Designing a minibinder against an RlpA-like double-psi beta-barrel protein

The target is an RlpA-like double-psi beta-barrel domain-containing protein from a flowering plant: MAASSPSGTLTCAGTAYPTCSPPVSSSTAALLTLNDFSEGGDGGGPSECDESYHANTERVVVLSIGWYAGGSRCGKMINITASNGRKMTVKVVDECDSRNGCDPGHAGQPPCRNNIVDGSKAVWEALGLNQDLGVVPITWSMA

The starting binder is a helical minibinder of 68 residues: SREEFERKEREVLRRMRGLIYQMGLDEYADEILERAREEIRRKRVTDLNQRELVRMILRLLAEVEAER

The predicted pose of the binder on its target:
């Protein structure tokens, strides 16, 4: 179990959000979302693992706090399998969430739910996914 | 053009859907997105960053909750 606070939760506007992610396995269930990690894009500041922005053509992912595990997965490769059977290997560069509960950098956004893989446009393209869906189920494992 | 606006509208709504699920607001997703679509069309504004999208999501959530 990955820890991100003493209680394993973060509070935003009176609501507790679990920060402990499901165990990582050879086939870890997650929701894949889409984001723009480039400078001036939707992801805010540079990625925490390397203090860099990533172009929309670069294959990178961001993990929920529990899977990010305090940076232990920084630079590590994961294997993603989409429901269409397509697979890819991709680098972890950041966490999906605020470590302080509500994220003031994103207008008080609540903590990211504990089963998210947030992928660049290139990840969605490599998996052959319709970006208009915005969120799709996947499985993943450590490469 | 109308086609360009519609394409950008789809992009904004897919970004909002992802954010809504990331925020754990799945239960409200359809209601929030419908209201967002109406507002985007009325205001003709599609260049929204994540901060602006989160503000819109949280405001629309409050409206949905107030009506329940």
């Amino acid at each position: 179990m990955a820890a991100s606070s003493p209680s394993g939760t973060l509070t935003c506007a009176g609501t507790a959000y679990p920060t402990c992610s499901p165990p990582v396995s050879s086939s870890t269930a997650a929701l894949l979302t889409l984001n723009d990690f480039s400078e001036g894009g939707d992801g805010g500041g540079p990625s925490e693992c390397d203090e860099s922005y990533h172009a929309n053509t670069e294959r990178v992912v961001v993990l929920s706090i529990g899977w990010y595990a305090g940076g232990s997965r920084c630079g590590k490769m994961i294997n993603i399998t989409a429901s269409n059977g397509r697979k890819m290997t991709v680098k972890v560069v950041d966490e999906c969430d605020s470590r302080n509960g509500c994220d003031p950098g994103h207008a008080g956004q609540p903590p990211c739910r504990n089963n998210i893989v947030d992928g660049s446009k290139a990840v969605w393209e490599a998996l052959g996914l319709n970006q208009d869906l915005g969120v799709v189920p996947i499985t993943w494992s450590m490469a | 053009s109308r086609e360009e606006f519609e394409r950008k509208e789809r992009e904004v709504l897919r970004r909002m859907r992802g954010l809504i699920y990331q925020m754990g607001l799945d239960e409200y997703a359809d209601e929030i997105l419908e209201r967002a679509r109406e507002e985007i069309r009325r205001k003709r504004v599609t260049d929204l960053n994540q901060r602006e999208l989160v503000r819109m999501i949280l405001r629309l959530l409050a409206e949905v909750e107030a009506e329940r």

The site includes the target's strand residues T33, L34, I116, D118 and V135, a helical stretch at Q131 and D132, and loops carrying D42 and P104 through R113. The binder's first helix reaches D132, D42 and the strands, its second helix meets the target's R113, and its third lies along the P104 to Q109 loop.

The structures and outcomes here are computed, and no binding has been measured. Each candidate makes a single change to the best design so far, called the reference, and is compared with it.

Adding Q50R to the binder should make predicted binding tighter. The glutamine, in the third helix, hydrogen bonds to the target's Q109. Arginine keeps that bond and also reaches the target's D42, where a positive side chain plausibly suits the acidic surroundings. This candidate becomes the reference.

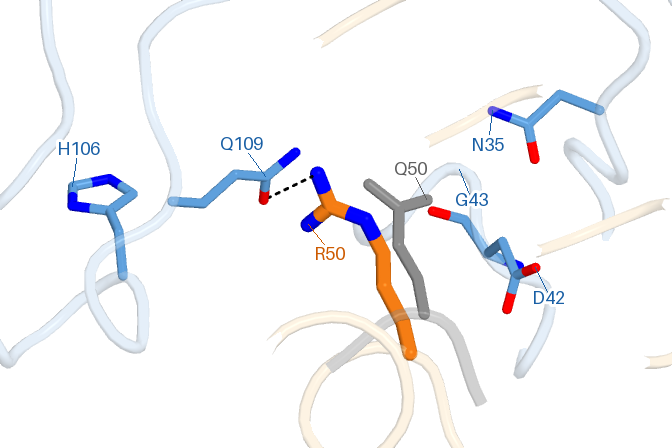
Q50R is shown near the target's D42, H106 and Q109, with the old side chain gray, the new one orange and target residues blue. These views use one predicted model apiece and draw its polar contacts as dashes; some don't hold up in repeat predictions, and the text doesn't count them.

If the binder takes on R15E, its engagement with the target is predicted to be severely impaired. R15, in the first helix, forms a salt bridge with the target's D42. Glutamate puts a like charge there instead, and the binder's Q22 also loses its hydrogen bond to the target's D118. Turning attraction into repulsion is the likely cause, and R15 stays.

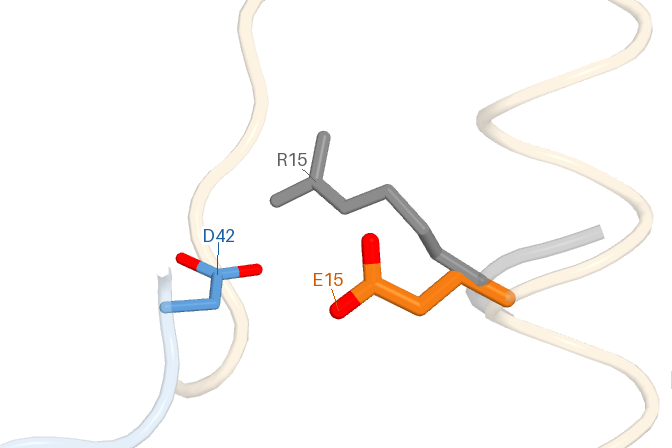
R15E is shown with the target's D42.

Assuming the binder acquires R17E, the modelled complex will be less stable. This first-helix arginine rests against the target's V135 and hydrogen bonds to the backbone of L133. Glutamate keeps only the V135 contact. A negative charge may be unwelcome on this stretch, which also carries the target's D132. The change is dropped.

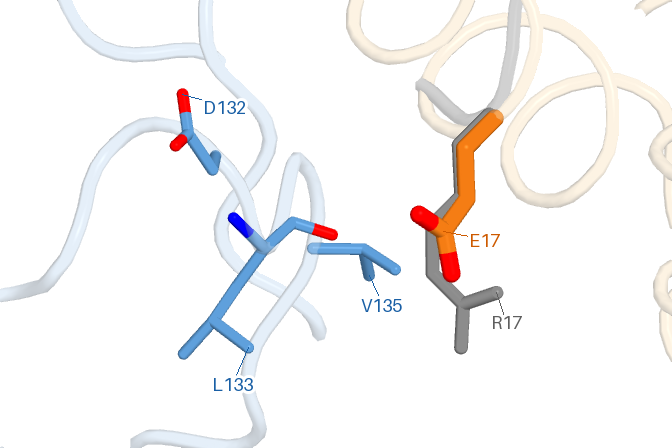
R17E is shown beside the target's D132, L133 and V135.

Adding Y21M is expected to make binding much weaker. The tyrosine, further along the first helix, lies against the target's V135. Methionine does too, and shows a backbone hydrogen bond to the target's R113, so no lost contact explains the result. Perhaps a broad, rigid ring fits this surface better than a flexible chain. Y21 stays.

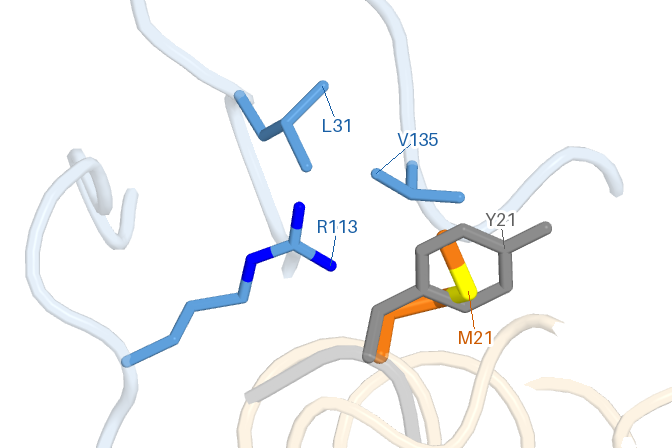
Y21M is shown among the target's L31, R113 and V135.

With R14A, predicted engagement is enhanced. The first-helix arginine touches the target's L34, Q131 and D132, whereas alanine touches only D132. The contacts do not explain the gain, but they do suggest that a long side chain is unnecessary here. The reference now carries Q50R and R14A.

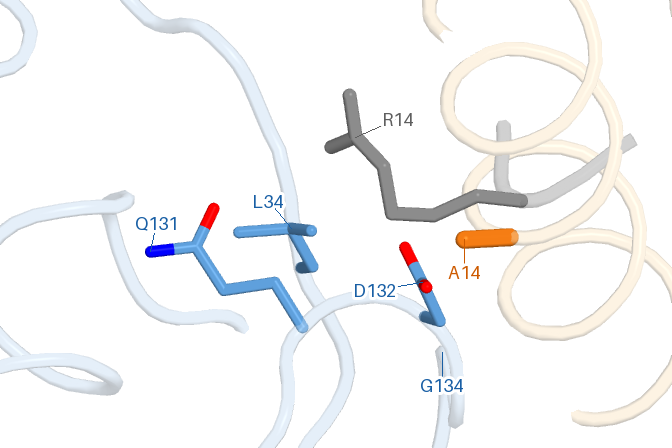
R14A is shown with the target's L34, Q131 and D132.

Assuming the binder acquires L58K, the computed complex will be about as stable as before. Leucine, in the third helix, sits against the target's G108. Lysine hydrogen bonds to the backbone of A107 and G108, while the binder's R50 gains contacts with the target's D42 and H106. Polar bonds at a protein surface compete with water, which may be why they bring no clear benefit. The reference is unchanged.

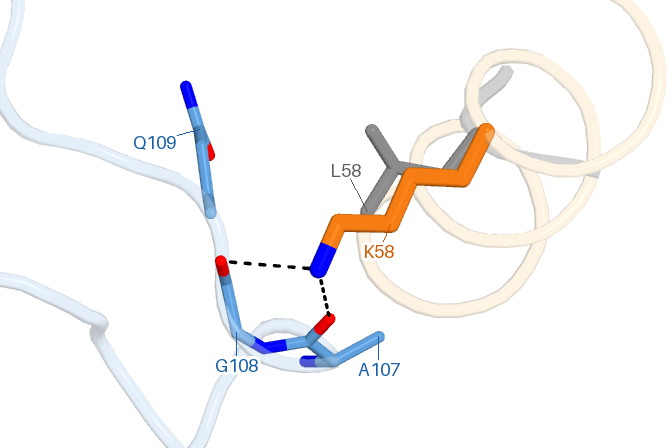
L58K is shown along the target's A107, G108 and Q109.

Adding R17Y should weaken predicted binding. Arginine and tyrosine both contact the target's V135, so the contacts leave the difference unexplained. A bulky ring may be harder to accommodate than a flexible chain, and the binder keeps R17.

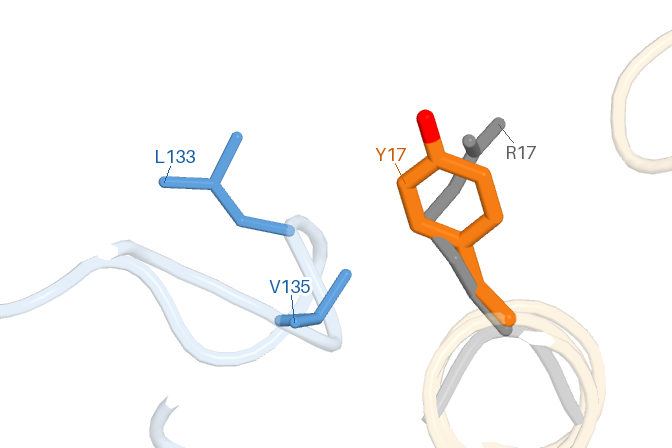
R17Y is shown beside the target's L133 and V135.

If the binder takes on N49D, engagement is expected to be preserved. This residue sits in the loop before the third helix. Asparagine only grazes the target's D42 and aspartate only grazes G43, so the position is probably too peripheral for the new charge to matter. N49 stays.

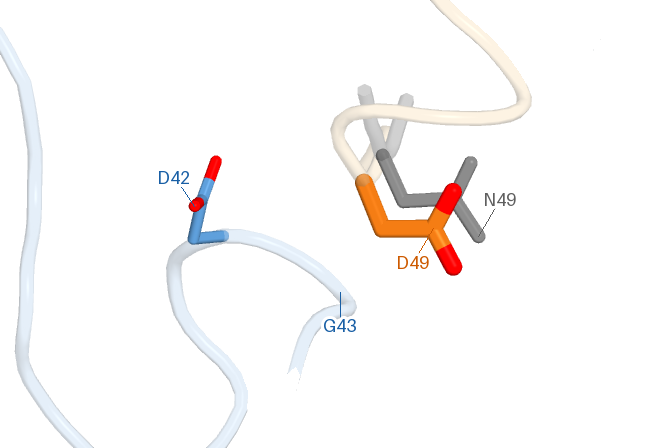
N49D is shown near the target's D42 and G43.

With L53K in the binder, the modelled complex is more stable. The third-helix leucine has no lasting contact with the target. Lysine forms a salt bridge with the target's D42, and the binder's R50 gains a hydrogen bond to the backbone of that same residue. The gain probably comes from giving an idle position a charged partner. L53K joins Q50R and R14A in the reference.

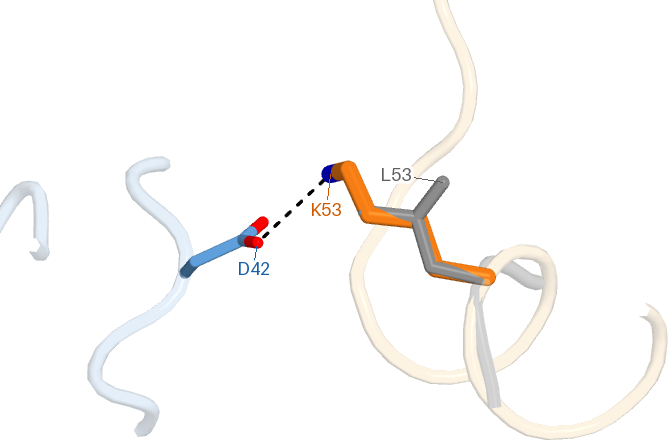
L53K is shown with the target's D42.

Adding A14E should make predicted binding far weaker. Where alanine touches only the target's D132, glutamate also reaches L34 and Q131 and hydrogen bonds to the D132 backbone, but it brings two acidic side chains together. The binder's R10 loses its hold on D132, salt bridge included, and R50 loses its bond to the backbone of the target's D42. Repulsion plausibly contributes, and alanine stays.

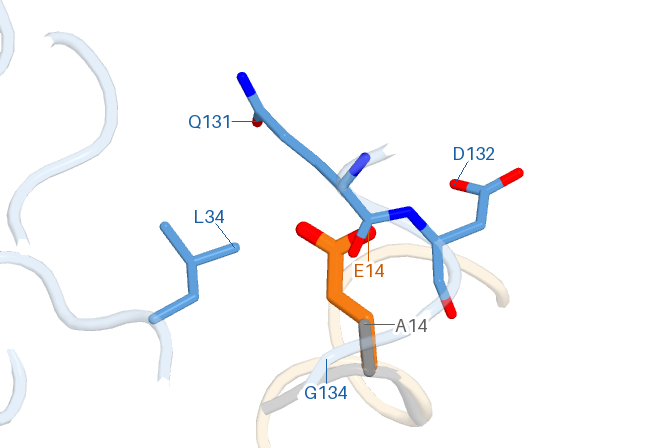
A14E is shown with the target's L34, Q131 and D132.

If the binder takes on V54A, predicted engagement is largely preserved. Valine, in the third helix, touches the target's A107 and Q109, and alanine keeps only Q109. Neighboring contacts rearrange: the binder's L58 reaches Q109, while R15 trades its hydrogen bonds to the target's L34 and N35 for simple contact with L34. Valine's extra bulk seems dispensable, but without a gain the reference stands.

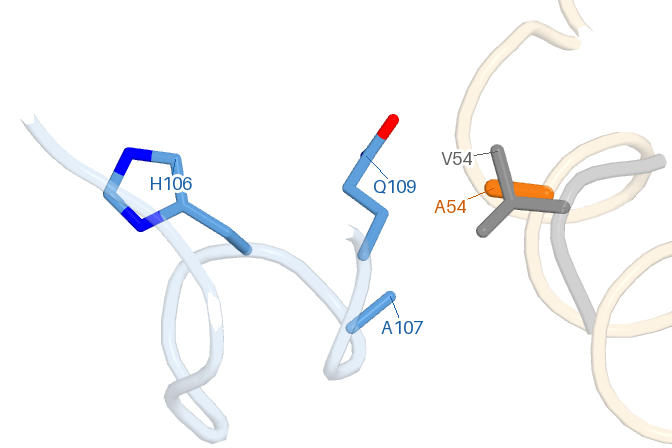
V54A is shown against the target's H106, A107 and Q109.

Assuming the binder acquires A14R, the complex is expected to be about as stable as before. The restored arginine reaches the target's L34 and Q131, hydrogen bonds to Q131 and forms a salt bridge with D132, while the binder's R50 loses a bond to the D42 backbone. Removing this arginine helped earlier, before L53K was present, so alanine's advantage may depend on context. The reference keeps A14.

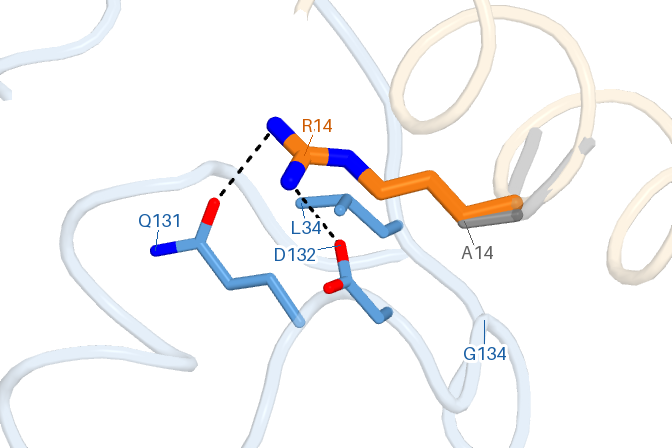
A14R is shown with the target's L34, Q131 and D132.

Adding R17Q should make little difference to predicted binding. Glutamine lies against the target's V135 just as arginine does, which suggests that the positive charge is not required. The change is not carried forward.

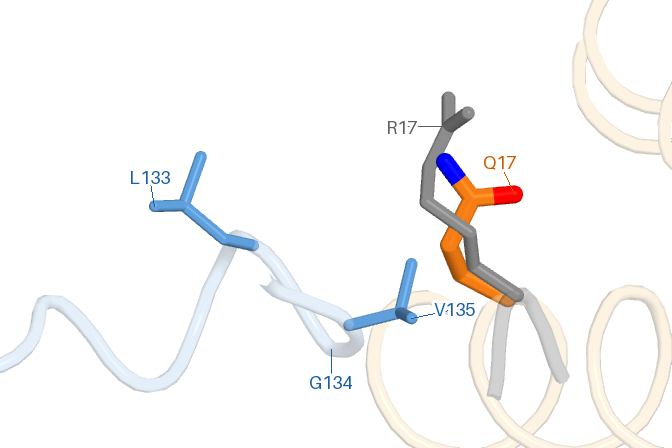
R17Q is shown beside the target's L133, G134 and V135.

With L58Q, engagement is again predicted to be preserved. Leucine's contact with the target's G108 gives way to a light brush with A107 and G108, and the binder's R15 loses its hydrogen bonds to the target's L34 and N35. Since lysine is also tolerated, position 58 appears to contribute little. Leucine stays.

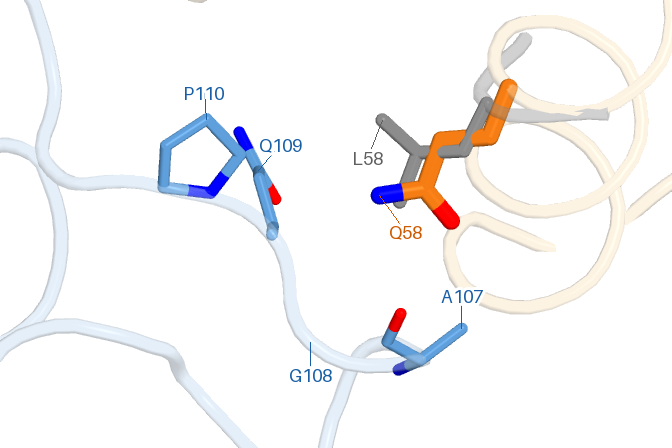
L58Q is shown along the target's A107 to P110.

Assuming the binder acquires R10E, the computed stability of the complex will hardly change. Glutamate at this first-helix position still touches the target's D132, but a like charge replaces the salt bridge. The contacts do not explain this tolerance. The bridge evidently matters little, so its loss alone is unlikely to account for the A14E result. R10 is retained.

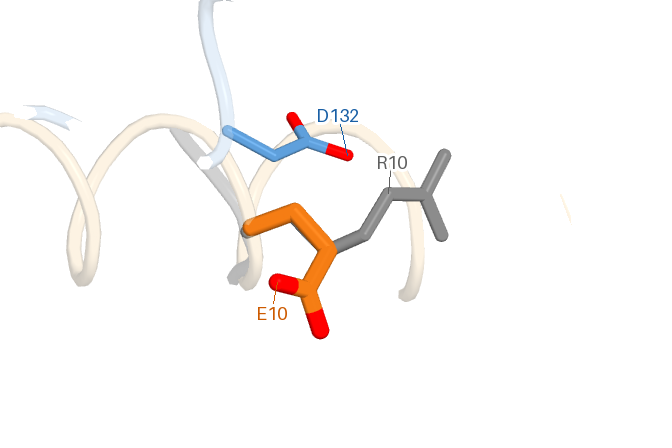
R10E is shown with the target's D132.

Adding R15K should leave predicted binding about the same. Lysine gives up arginine's hydrogen bonds to the target's N35 and the L34 backbone, but it touches L34 and keeps the salt bridge with D42. The binder's R50 meanwhile shifts its bonding to the D42 backbone. Set beside R15E, this suggests that charge is what counts at position 15. The reference keeps arginine.

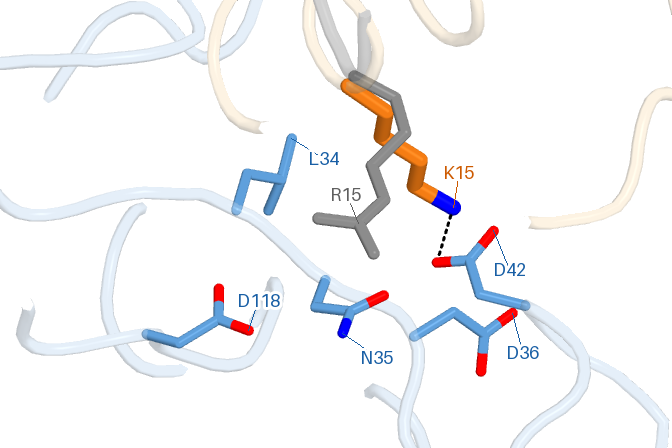
R15K is shown among the target's L34, N35 and D42.

If the binder takes on A14L, modelled engagement is badly impaired. Leucine extends alanine's D132 contact to the target's L34 and Q131. The binder's R10 lets go of D132, R15 loses its bond to the L34 backbone but pairs with the target's D36, and R17 bonds to the L133 backbone. Leucine is uncharged, so its branched shape may be the problem in a polar spot that accepts the slender, flexible arginine. The change is dropped.

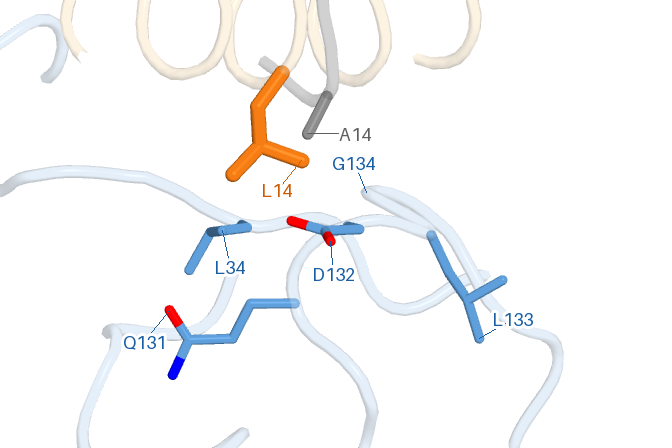
A14L is shown with the target's L34, Q131, D132 and L133.

With A14Q, the complex is predicted to be less stable. Glutamine also reaches the target's L34 and Q131, and it hydrogen bonds to D132 and the Q131 backbone. However, the binder's R10 sits less closely against D132, and R15 loses its bond to the L34 backbone. Added bulk seems to disturb the local fit, a cost that arginine may offset by pairing with D132. Alanine stays.

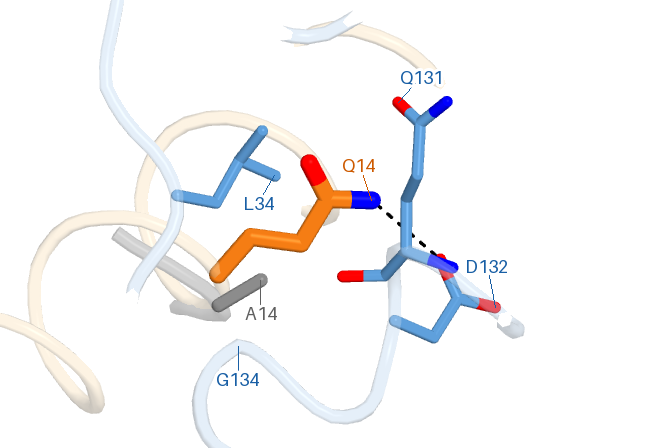
A14Q is shown with the target's L34, Q131 and D132.

Adding R17L should make no real difference to predicted binding. Leucine keeps the contact with the target's V135. Every residue tried here makes that contact, so it cannot explain why glutamate and tyrosine fare worse, and their charge and shape remain the likelier causes. The reference is unchanged.

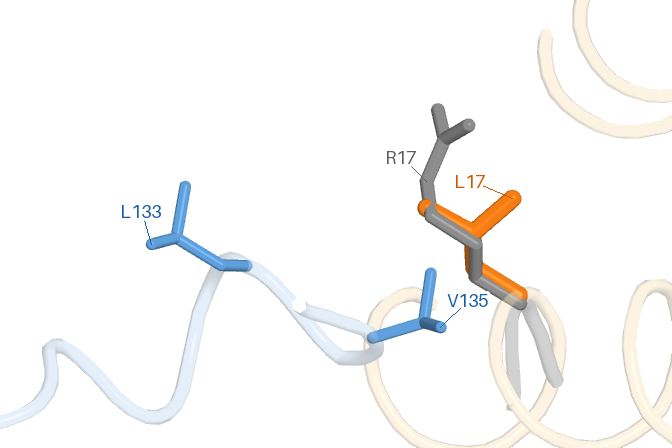
R17L is shown beside the target's L133 and V135.

The best design carries R14A, Q50R and L53K. It is predicted to bind far better than the starting binder, and its interface is modelled with confidence.

Its sequence is: SREEFERKEREVLARMRGLIYQMGLDEYADEILERAREEIRRKRVTDLNRREKVRMILRLLAEVEAER

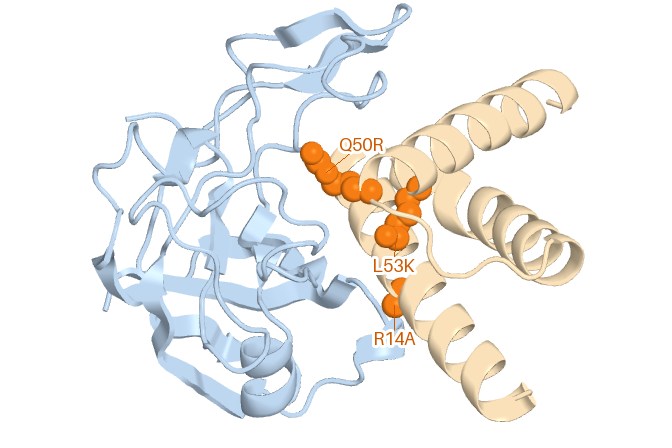
The final complex is shown with the target pale blue, the binder pale orange and the R14A, Q50R and L53K side chains as orange spheres.

The predictions favor positive side chains around the target's D42: arginine or lysine at binder position 15, arginine at 50 and lysine at 53. Near the target's V135, they favor tyrosine over methionine at binder position 21 and accept arginine, glutamine or leucine at 17. Facing the target's D132, position 14 does best with alanine, or with arginine in the final background. Binder positions 10, 49, 54 and 58 tolerate the changes tried. The binder's Q22, M23, D26 and R51 also hold the modelled interface, meeting the target's T33, P110, R113 and P104 respectively, though their preferences are untested. The predictions argue against glutamate at binder positions 14, 15 and 17, leucine or glutamine at 14, and tyrosine at 17.